# Antibody Fv variants against a bacterial exopolyphosphatase

Target, an exopolyphosphatase from an unclassified bacterium: MGDKRMEGVFRLMRRYDGEEAHSRHVCKLALELFDQLQALHGLSALERQWLEAAALLHDIGWSQAGQAHHKASLRLILHERLPGWSDEEALIIANIARYHRKSAPRSKHRHFARLSSKRRESVICLAALLRLADGLDRLHDGRVKRITCTPANAHVRIRLAAGRDPSPALAGLEKKKELFEEHYQRKLVLDAAPA

Starting Fv, numbered sequentially along each chain: VH: DVQLVESGGGLVQPGGSRKLSCSASGFTLGGYNMHWVRQAPEKGLEWVAYIRVIDSEKYYADTVKGRFTISRDDPKNTLFLQMTSLRSEDTAMYYCVRLEPFPLRGGIGFWGQGTTLTVSS VL: DIVMTQATSSVPVTPGESVSISCRSSKSVLYKDVFNFLYWFLQRPGQSPQLLIYRAEDRQSGVPDRFSGSGSGTAFTLTISRLEAEDVGVYYCMQTNKVPYTFGAGTKLELK

Backbone model:
């Protein structure tokens, strides 16, 4: 079952992640984005699992001294060899986690360069969603409870259901939207509503 | 199924005007980057113009800039090419093309059957 | 403008053989250092062009796997393994990295 592959992901997260609640919340928001934007990306349940795994693991690199955490997360995922995931799948998950922040993926980045053109597209599309989700929980306090996405021809309208002032989440989303807008070919239009 | 059907070609005198249409079915045209490409008799393909989905910006080949205008009517799901100051070198088969470098929206490239414009005295 | 060059204008072919068609660009077609925005089209006699390959190496849905694309930056190759009679026509490369978008002049495959 898919559950056995995910058990290894949860074990790795628990071993290294000091902010498990944040990583689980980011995962929840990322999967909400994935599911509601299905008409735009058309990706399968397999890509959804890659996003789920990468979201749960995106911050494990904070356990590693002297390294940028997103790059360290990539190295940990590749080193730990997740049971039940192929070498290609682990590489994909590691890249999604690596690109949750900072520079966009580039062909000269060593581990990204190992991917085919189709897999580079998968990584970019999924990392774009992870970046938005991570930005929504930038204060690590779970304030955004739910997301509603309404896609259109030229934009995606995102409405937040937040338990308190959504301004930090909106600011986080604004800082993280470029990869999404470029690769989904849509502008993000942001609305907020009190919970 | 995705389908693109061009119309509005025919014979036009030099200096004249003509508006080409492309009716789309099987997808919402306004959600995609849409192009016009032409092929002069016994010649290769020449990109003419496109309208970009994200901001509706319009881009043209230098050979048609200032004379041709690409536009679309989203309610009618139709792409247009308004042509003015036509010259004999504008004689070609004109194709409506949906071309996507990013496959997120389904199929990547589709061509219509074309409509022939002849600019002659 | 990015000039697309297909040095060979015509290639006589026999069904069953492997054939390669080259395309060079005057500037890189590598979009944002990630994807080569390079297409291959086939125009069979009397027909509209059809897309075979996008992003230099990705096959359009429904295109047989005997068609493969390779290359990066400024040099690209379309390879047809075990060529079939229906594969004759004119092959065009095209870039969409920078406006104006541009095609190569075409390479015609003809049966011997």

All structures and outcomes here are a structural model's predictions, plausible but untested by experiment.

## 1. CDR-L1 and CDR-L2

Light-chain K32→R / R55→K was predicted to bind far worse than the starting design, which remained the running best. K32 had formed a salt bridge with target E182, while R55 paired with target E121 and hydrogen-bonded to S117. The mutant could not be placed reliably. Both swaps preserved charge, suggesting that side-chain geometry mattered too.

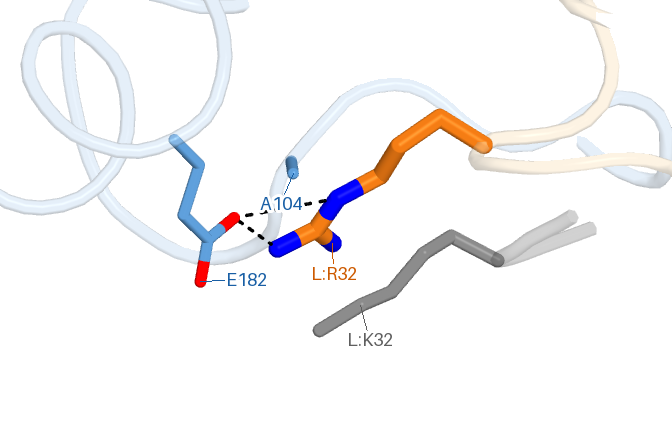
Light-chain K32→R near target A104 and E182, with the old side chain gray, the new one orange and target residues blue. Only one of the repeated predictions is pictured each time, with dashes for its possible hydrogen bonds; the text goes by what most predictions agree on, which may be fewer bonds.

## 2. CDR-H3 and CDR-L1

Heavy-chain F102→L / light-chain F35→I was a large predicted loss and was dropped. F102 had rested against target H183 and Q185, and F35 against target R120, E121 and I124. No dependable complex emerged; smaller aliphatic groups may have failed to replace the broad aromatic faces.

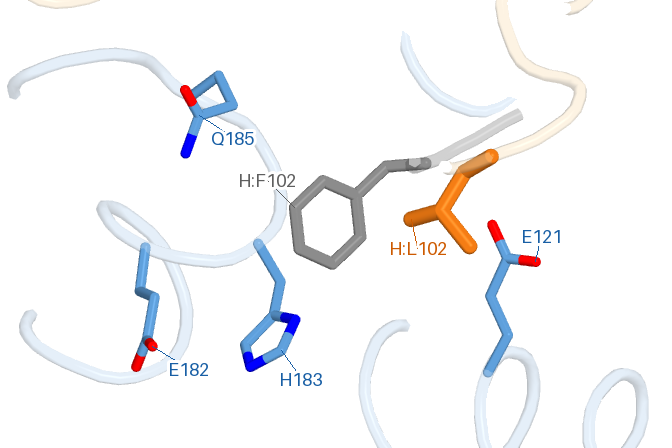
Heavy-chain F102→L, overlaid on the earlier pose, near target E121, H183 and Q185.

## 3. CDR-H3 and CDR-L2

Heavy-chain F102→Y / light-chain R55→Y was far less likely to bind, by the model, and was rejected. The first swap added a hydroxyl to the ring beside target H183 and Q185; the second removed the charge that paired with target E121. Either could have been responsible, and the binding mode was unresolved.

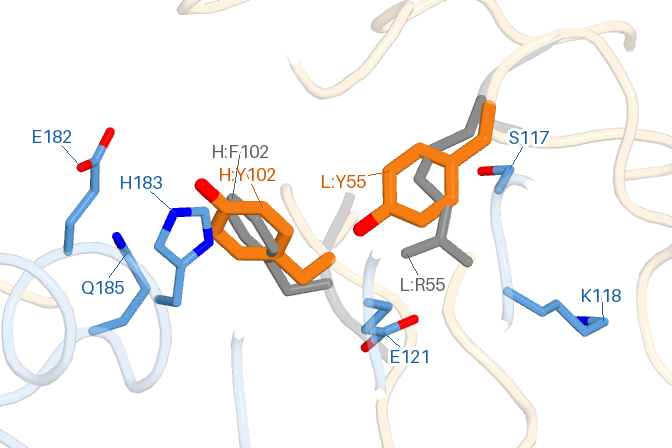
Heavy-chain F102→Y / light-chain R55→Y, overlaid on the earlier pose, near target S117, E121, H183 and Q185.

## 4. CDR-H3 and CDR-L1

Heavy-chain R105→I / light-chain F35→E was expected to hurt badly and was discarded. R105 had lain against target L40. The new contacts were uncertain, but glutamate at 35 put an acid where a ring had covered target R120, E121 and I124, probably sacrificing packing and repelling E121.

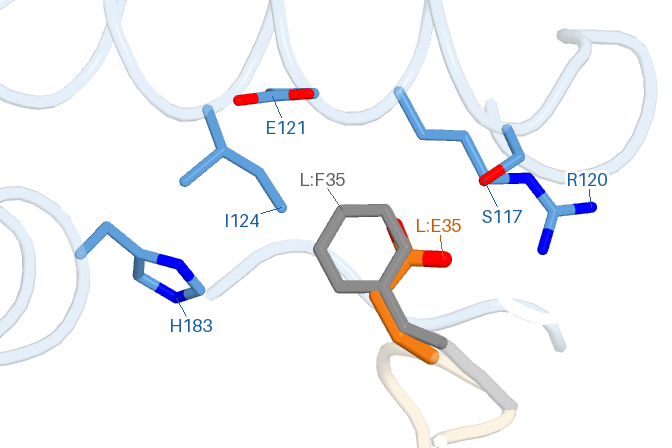
Light-chain F35→E, overlaid on the earlier pose, near target R120, E121 and I124.

## 5. CDR-H2 and CDR-L1

Heavy-chain I54→F / light-chain Y31→P was far inferior by the score and was set aside. I54 had fitted against target Q185, R186 and K187, where a ring might be too bulky. Proline could not reproduce the hydrogen bond from Y31 to target E182 and may have distorted the loop. No trustworthy placement was found.

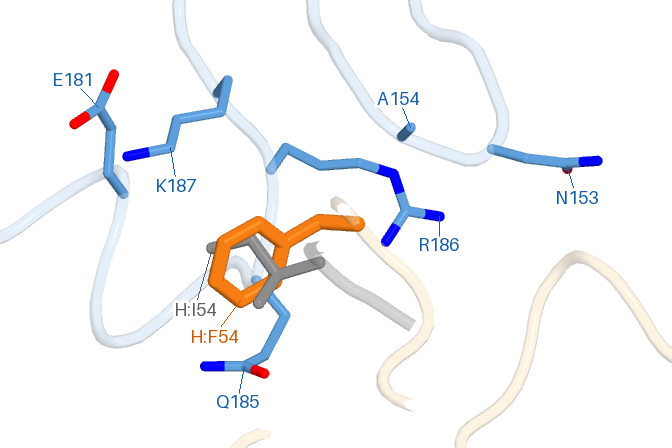
Heavy-chain I54→F near target Q185, R186 and K187.

## 6. CDR-L2

Light-chain R55→S / D58→Q gave another large predicted loss and was not kept. Both original residues had hydrogen-bonded to target S117; R55 also paired with target E121, and D58 lay against target K118. The mutant's orientation was uncertain, plausibly because both swaps removed a charge complementary to the target.

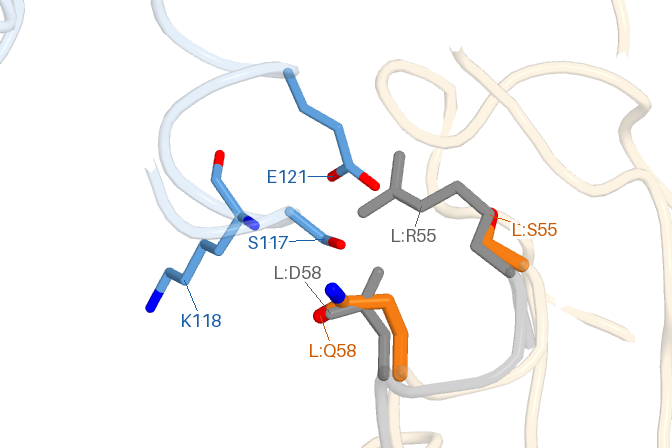
Light-chain R55→S / D58→Q near target S117, K118 and E121.

## 7. CDR-H1 and CDR-H3

Heavy-chain G30→S / L104→V was predicted to bind much worse, leaving the running best unchanged. G30 had only grazed target N153, whereas L104 nestled among target H41, C125 and Y184. Valine may have been too short for that hydrophobic site, though no reliable structure confirmed this.

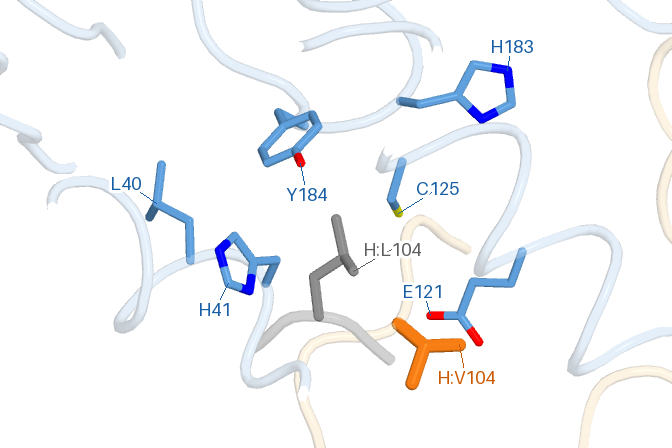
Heavy-chain L104→V near target H41, C125 and Y184.

## 8. CDR-L1 and CDR-L2

Light-chain V34→I / R59→L was a predicted gain and became the running best. I34 retained valine's contact with target F112 and its backbone hydrogen bond to target R120, and additionally reached target I124. Position 59 had no persistent contact before or after. The extra carbon at 34 plausibly filled a hydrophobic gap, but its effect was not isolated.

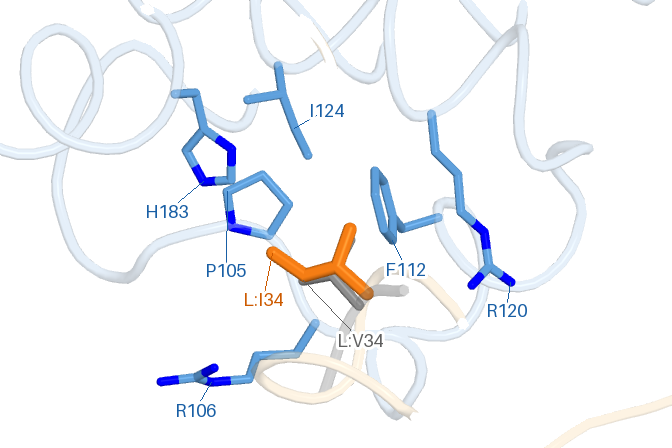
Light-chain V34→I near target F112, R120 and I124.

## 9. CDR-L1 and light-chain framework

Light-chain D33→S / Y54→D was expected to bind far worse than mutant 8 and was dropped. D33 had packed against target R106 and S107 and hydrogen-bonded to S107, while Y54 only brushed target K118. The complex was poorly defined. Serine may have weakened the anchoring at S107, or the new framework charge may have unsettled nearby loops.

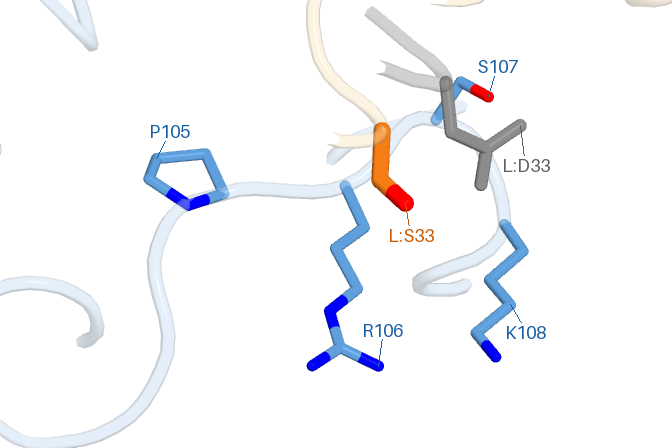
Light-chain D33→S near target P105, R106 and S107.

## 10. CDR-H1 and CDR-L1

By the model, heavy-chain G30→L / light-chain F35→S was much less likely to bind, and it was rejected without yielding a credible complex. Leucine added bulk at the marginal contact with target N153, and serine removed the ring covering target R120, E121 and I124. As in mutants 2 and 4, lost aromatic packing was a possible cause.

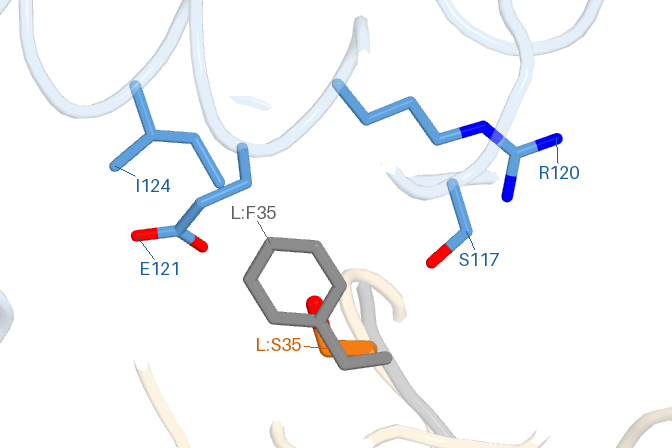
Light-chain F35→S near target R120, E121 and I124.

## 11. CDR-H3 and CDR-L2

Heavy-chain R105→I / light-chain E57→I was far inferior by the score and was discarded. In the running best, R105 hydrogen-bonded to the backbone of target A39, despite lying near the like-charged target R186, and E57 to the backbone of target S117. Isoleucine side chains can make neither bond, which may explain why no clear binding mode emerged.

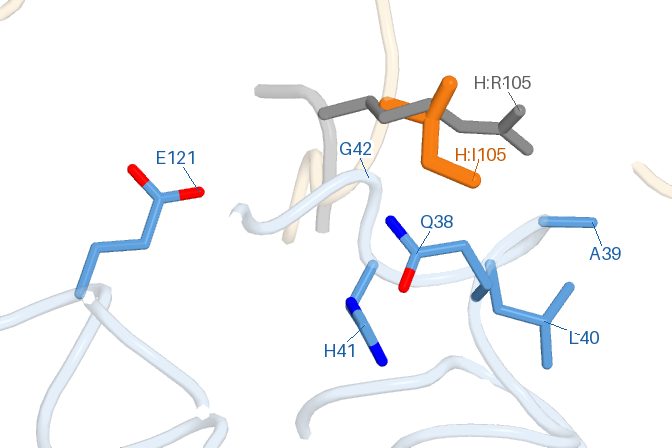
Heavy-chain R105→I near target A39, L40 and H41.

## 12. CDR-L1 and CDR-L2

Light-chain I34→W / R55→T was expected to hurt severely, so mutant 8 stayed the running best. Tryptophan may have overfilled the space beside target F112 and I124, and threonine could not replace the salt bridge to target E121. As with every replacement of R55, the model found no convincing placement.

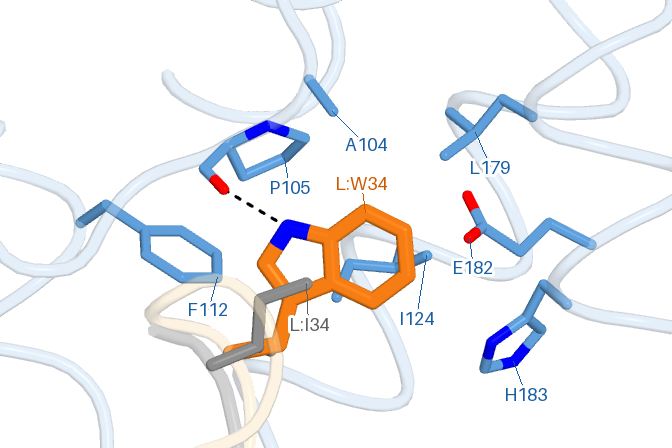
Light-chain I34→W near target F112, I124 and H183.

## 13. CDR-H3

Heavy-chain P101→R / G106→W was predicted to bind better and became the running best. Neither original residue had a lasting target contact, nor did R101. W106, however, lay against target A39, L40 and G42 and hydrogen-bonded to the backbones of A39 and L40.

Nearby, heavy-chain L104 gained a backbone hydrogen bond to target E121, while R105 gained one to target H41 and packed against L43. Light-chain K32 lost its packing against target E182 but kept the salt bridge. The indole probably added useful surface, although removing the proline may also have let the loop settle differently.

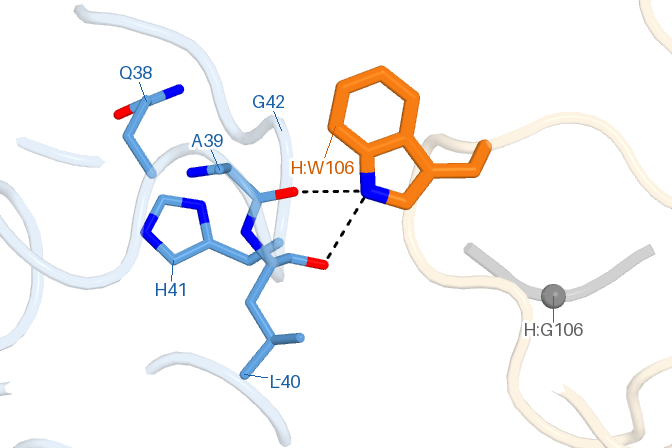
Heavy-chain G106→W, with the old binder overlaid on the new pose, near target A39, L40 and G42.

## 14. CDR-H3

Heavy-chain E100→Q / G109→D was a predicted loss against mutant 13 and was not kept. Neither position engaged the target steadily before or after. Light-chain K32 regained its packing against target E182, but heavy-chain R105 lost its salt bridges to target E47 and E121 and its contact with L43, suggesting an indirect effect on the loop.

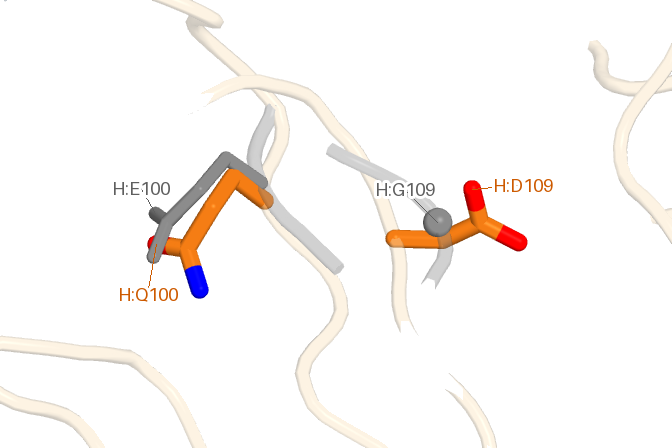
Heavy-chain E100→Q / G109→D, with no target residue close enough to draw.

## 15. CDR-H3

Heavy-chain E100→Q / G107→R was predicted to bind about as well as the running best and did not replace it. Old and new residues alike lacked stable target contacts. Because E100→Q appeared tolerated here, G109→D was the likelier cause of the preceding loss.

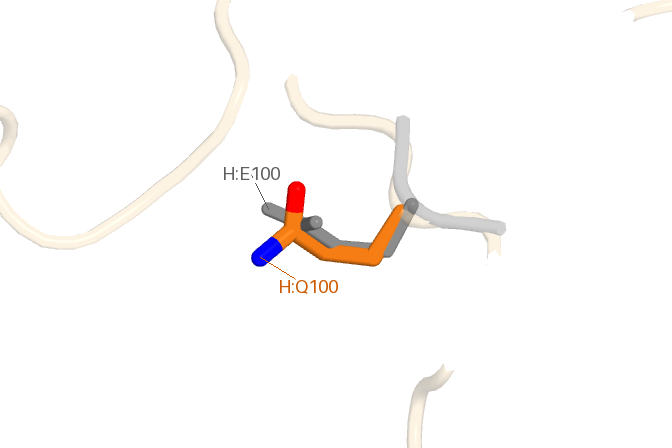
Heavy-chain E100→Q, with no target residue close enough to draw.

## 16. CDR-H3 and CDR-L1

Heavy-chain L104→F / light-chain I34→R was expected to bind worse and was rejected. F104 kept leucine's contacts and added packing against target E121. R34 gave up target F112, I124 and R120 for a salt bridge to E182 and hydrogen bonds to H183 and the P105 backbone.

Elsewhere, heavy-chain F102 lost target Q185 and R105 lost its backbone bond to target H41, while light-chain K32 again packed against target E182. The new polar contacts apparently did not offset the lost hydrophobic fit and the changes along CDR-H3.

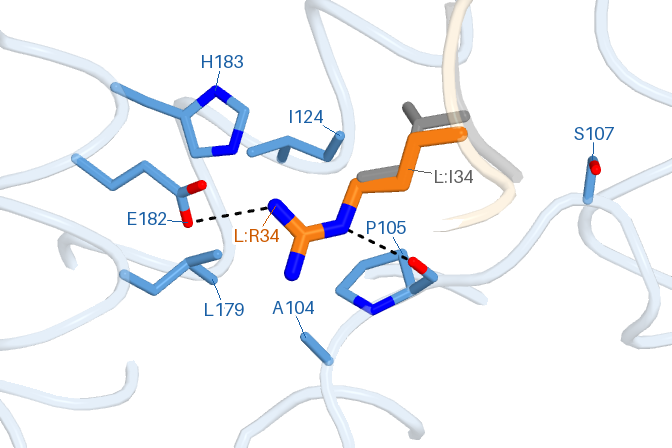
Light-chain I34→R near target P105, I124, E182 and H183.

## 17. CDR-H3

Heavy-chain F102→L / R105→K was a large predicted loss and was dropped. L102 kept target H183 but traded Q185 for E121. K105 still touched target G42 and L43, yet lost the salt bridges to E47 and E121 and the hydrogen bonds to H41 and S122. Heavy-chain W106 also lost its bond to target A39, and light-chain Y31 its packing against target E182. Lysine probably could not bridge several partners as arginine's guanidinium had.

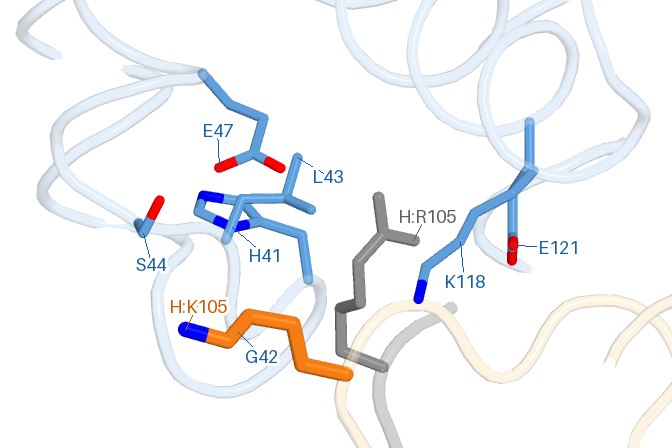
Heavy-chain R105→K near target H41, G42, L43, E47 and E121.

## What the predictions favor

Mutant 13 was the best design overall and was predicted to bind far better than the start. It carried heavy-chain P101→R / G106→W and light-chain V34→I / R59→L.

Final sequence: VH: DVQLVESGGGLVQPGGSRKLSCSASGFTLGGYNMHWVRQAPEKGLEWVAYIRVIDSEKYYADTVKGRFTISRDDPKNTLFLQMTSLRSEDTAMYYCVRLERFPLRWGIGFWGQGTTLTVSS VL: DIVMTQATSSVPVTPGESVSISCRSSKSVLYKDIFNFLYWFLQRPGQSPQLLIYRAEDLQSGVPDRFSGSGSGTAFTLTISRLEAEDVGVYYCMQTNKVPYTFGAGTKLELK

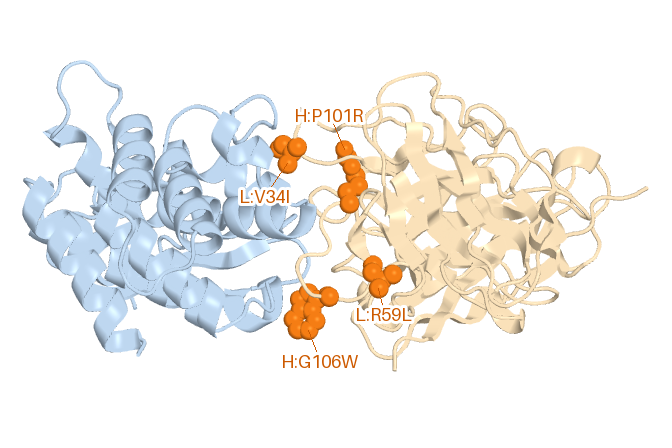
The final complex, with the target pale blue, the binder pale orange and side chains that differ from the start as orange spheres.

Because the swaps came in pairs, preferences at single positions are inferences. On the heavy chain, the predictions favored phenylalanine at 102 against target H183 and Q185, leucine at 104 among H41, C125 and Y184, arginine at 105 between E47 and E121, and tryptophan at 106 over A39, L40 and G42. Isoleucine at 54 suited target Q185 to K187.

On the light chain, they favored a medium-sized hydrophobic residue at 34 against target F112 and I124, and phenylalanine at 35 over R120, E121 and I124. Polar partners surrounded these: light-chain Y31 and K32 for target E182, D33 for target R106 and S107, R55 for target E121, and E57 and D58 for target S117.

The predictions argued against shrinking the hydrophobic anchors, putting a very bulky or charged residue at light-chain 34, adding an acid at heavy-chain 109, or replacing light-chain R55 or heavy-chain R105, even with lysine. Both predicted gains added hydrophobic surface while leaving the main anchors in place.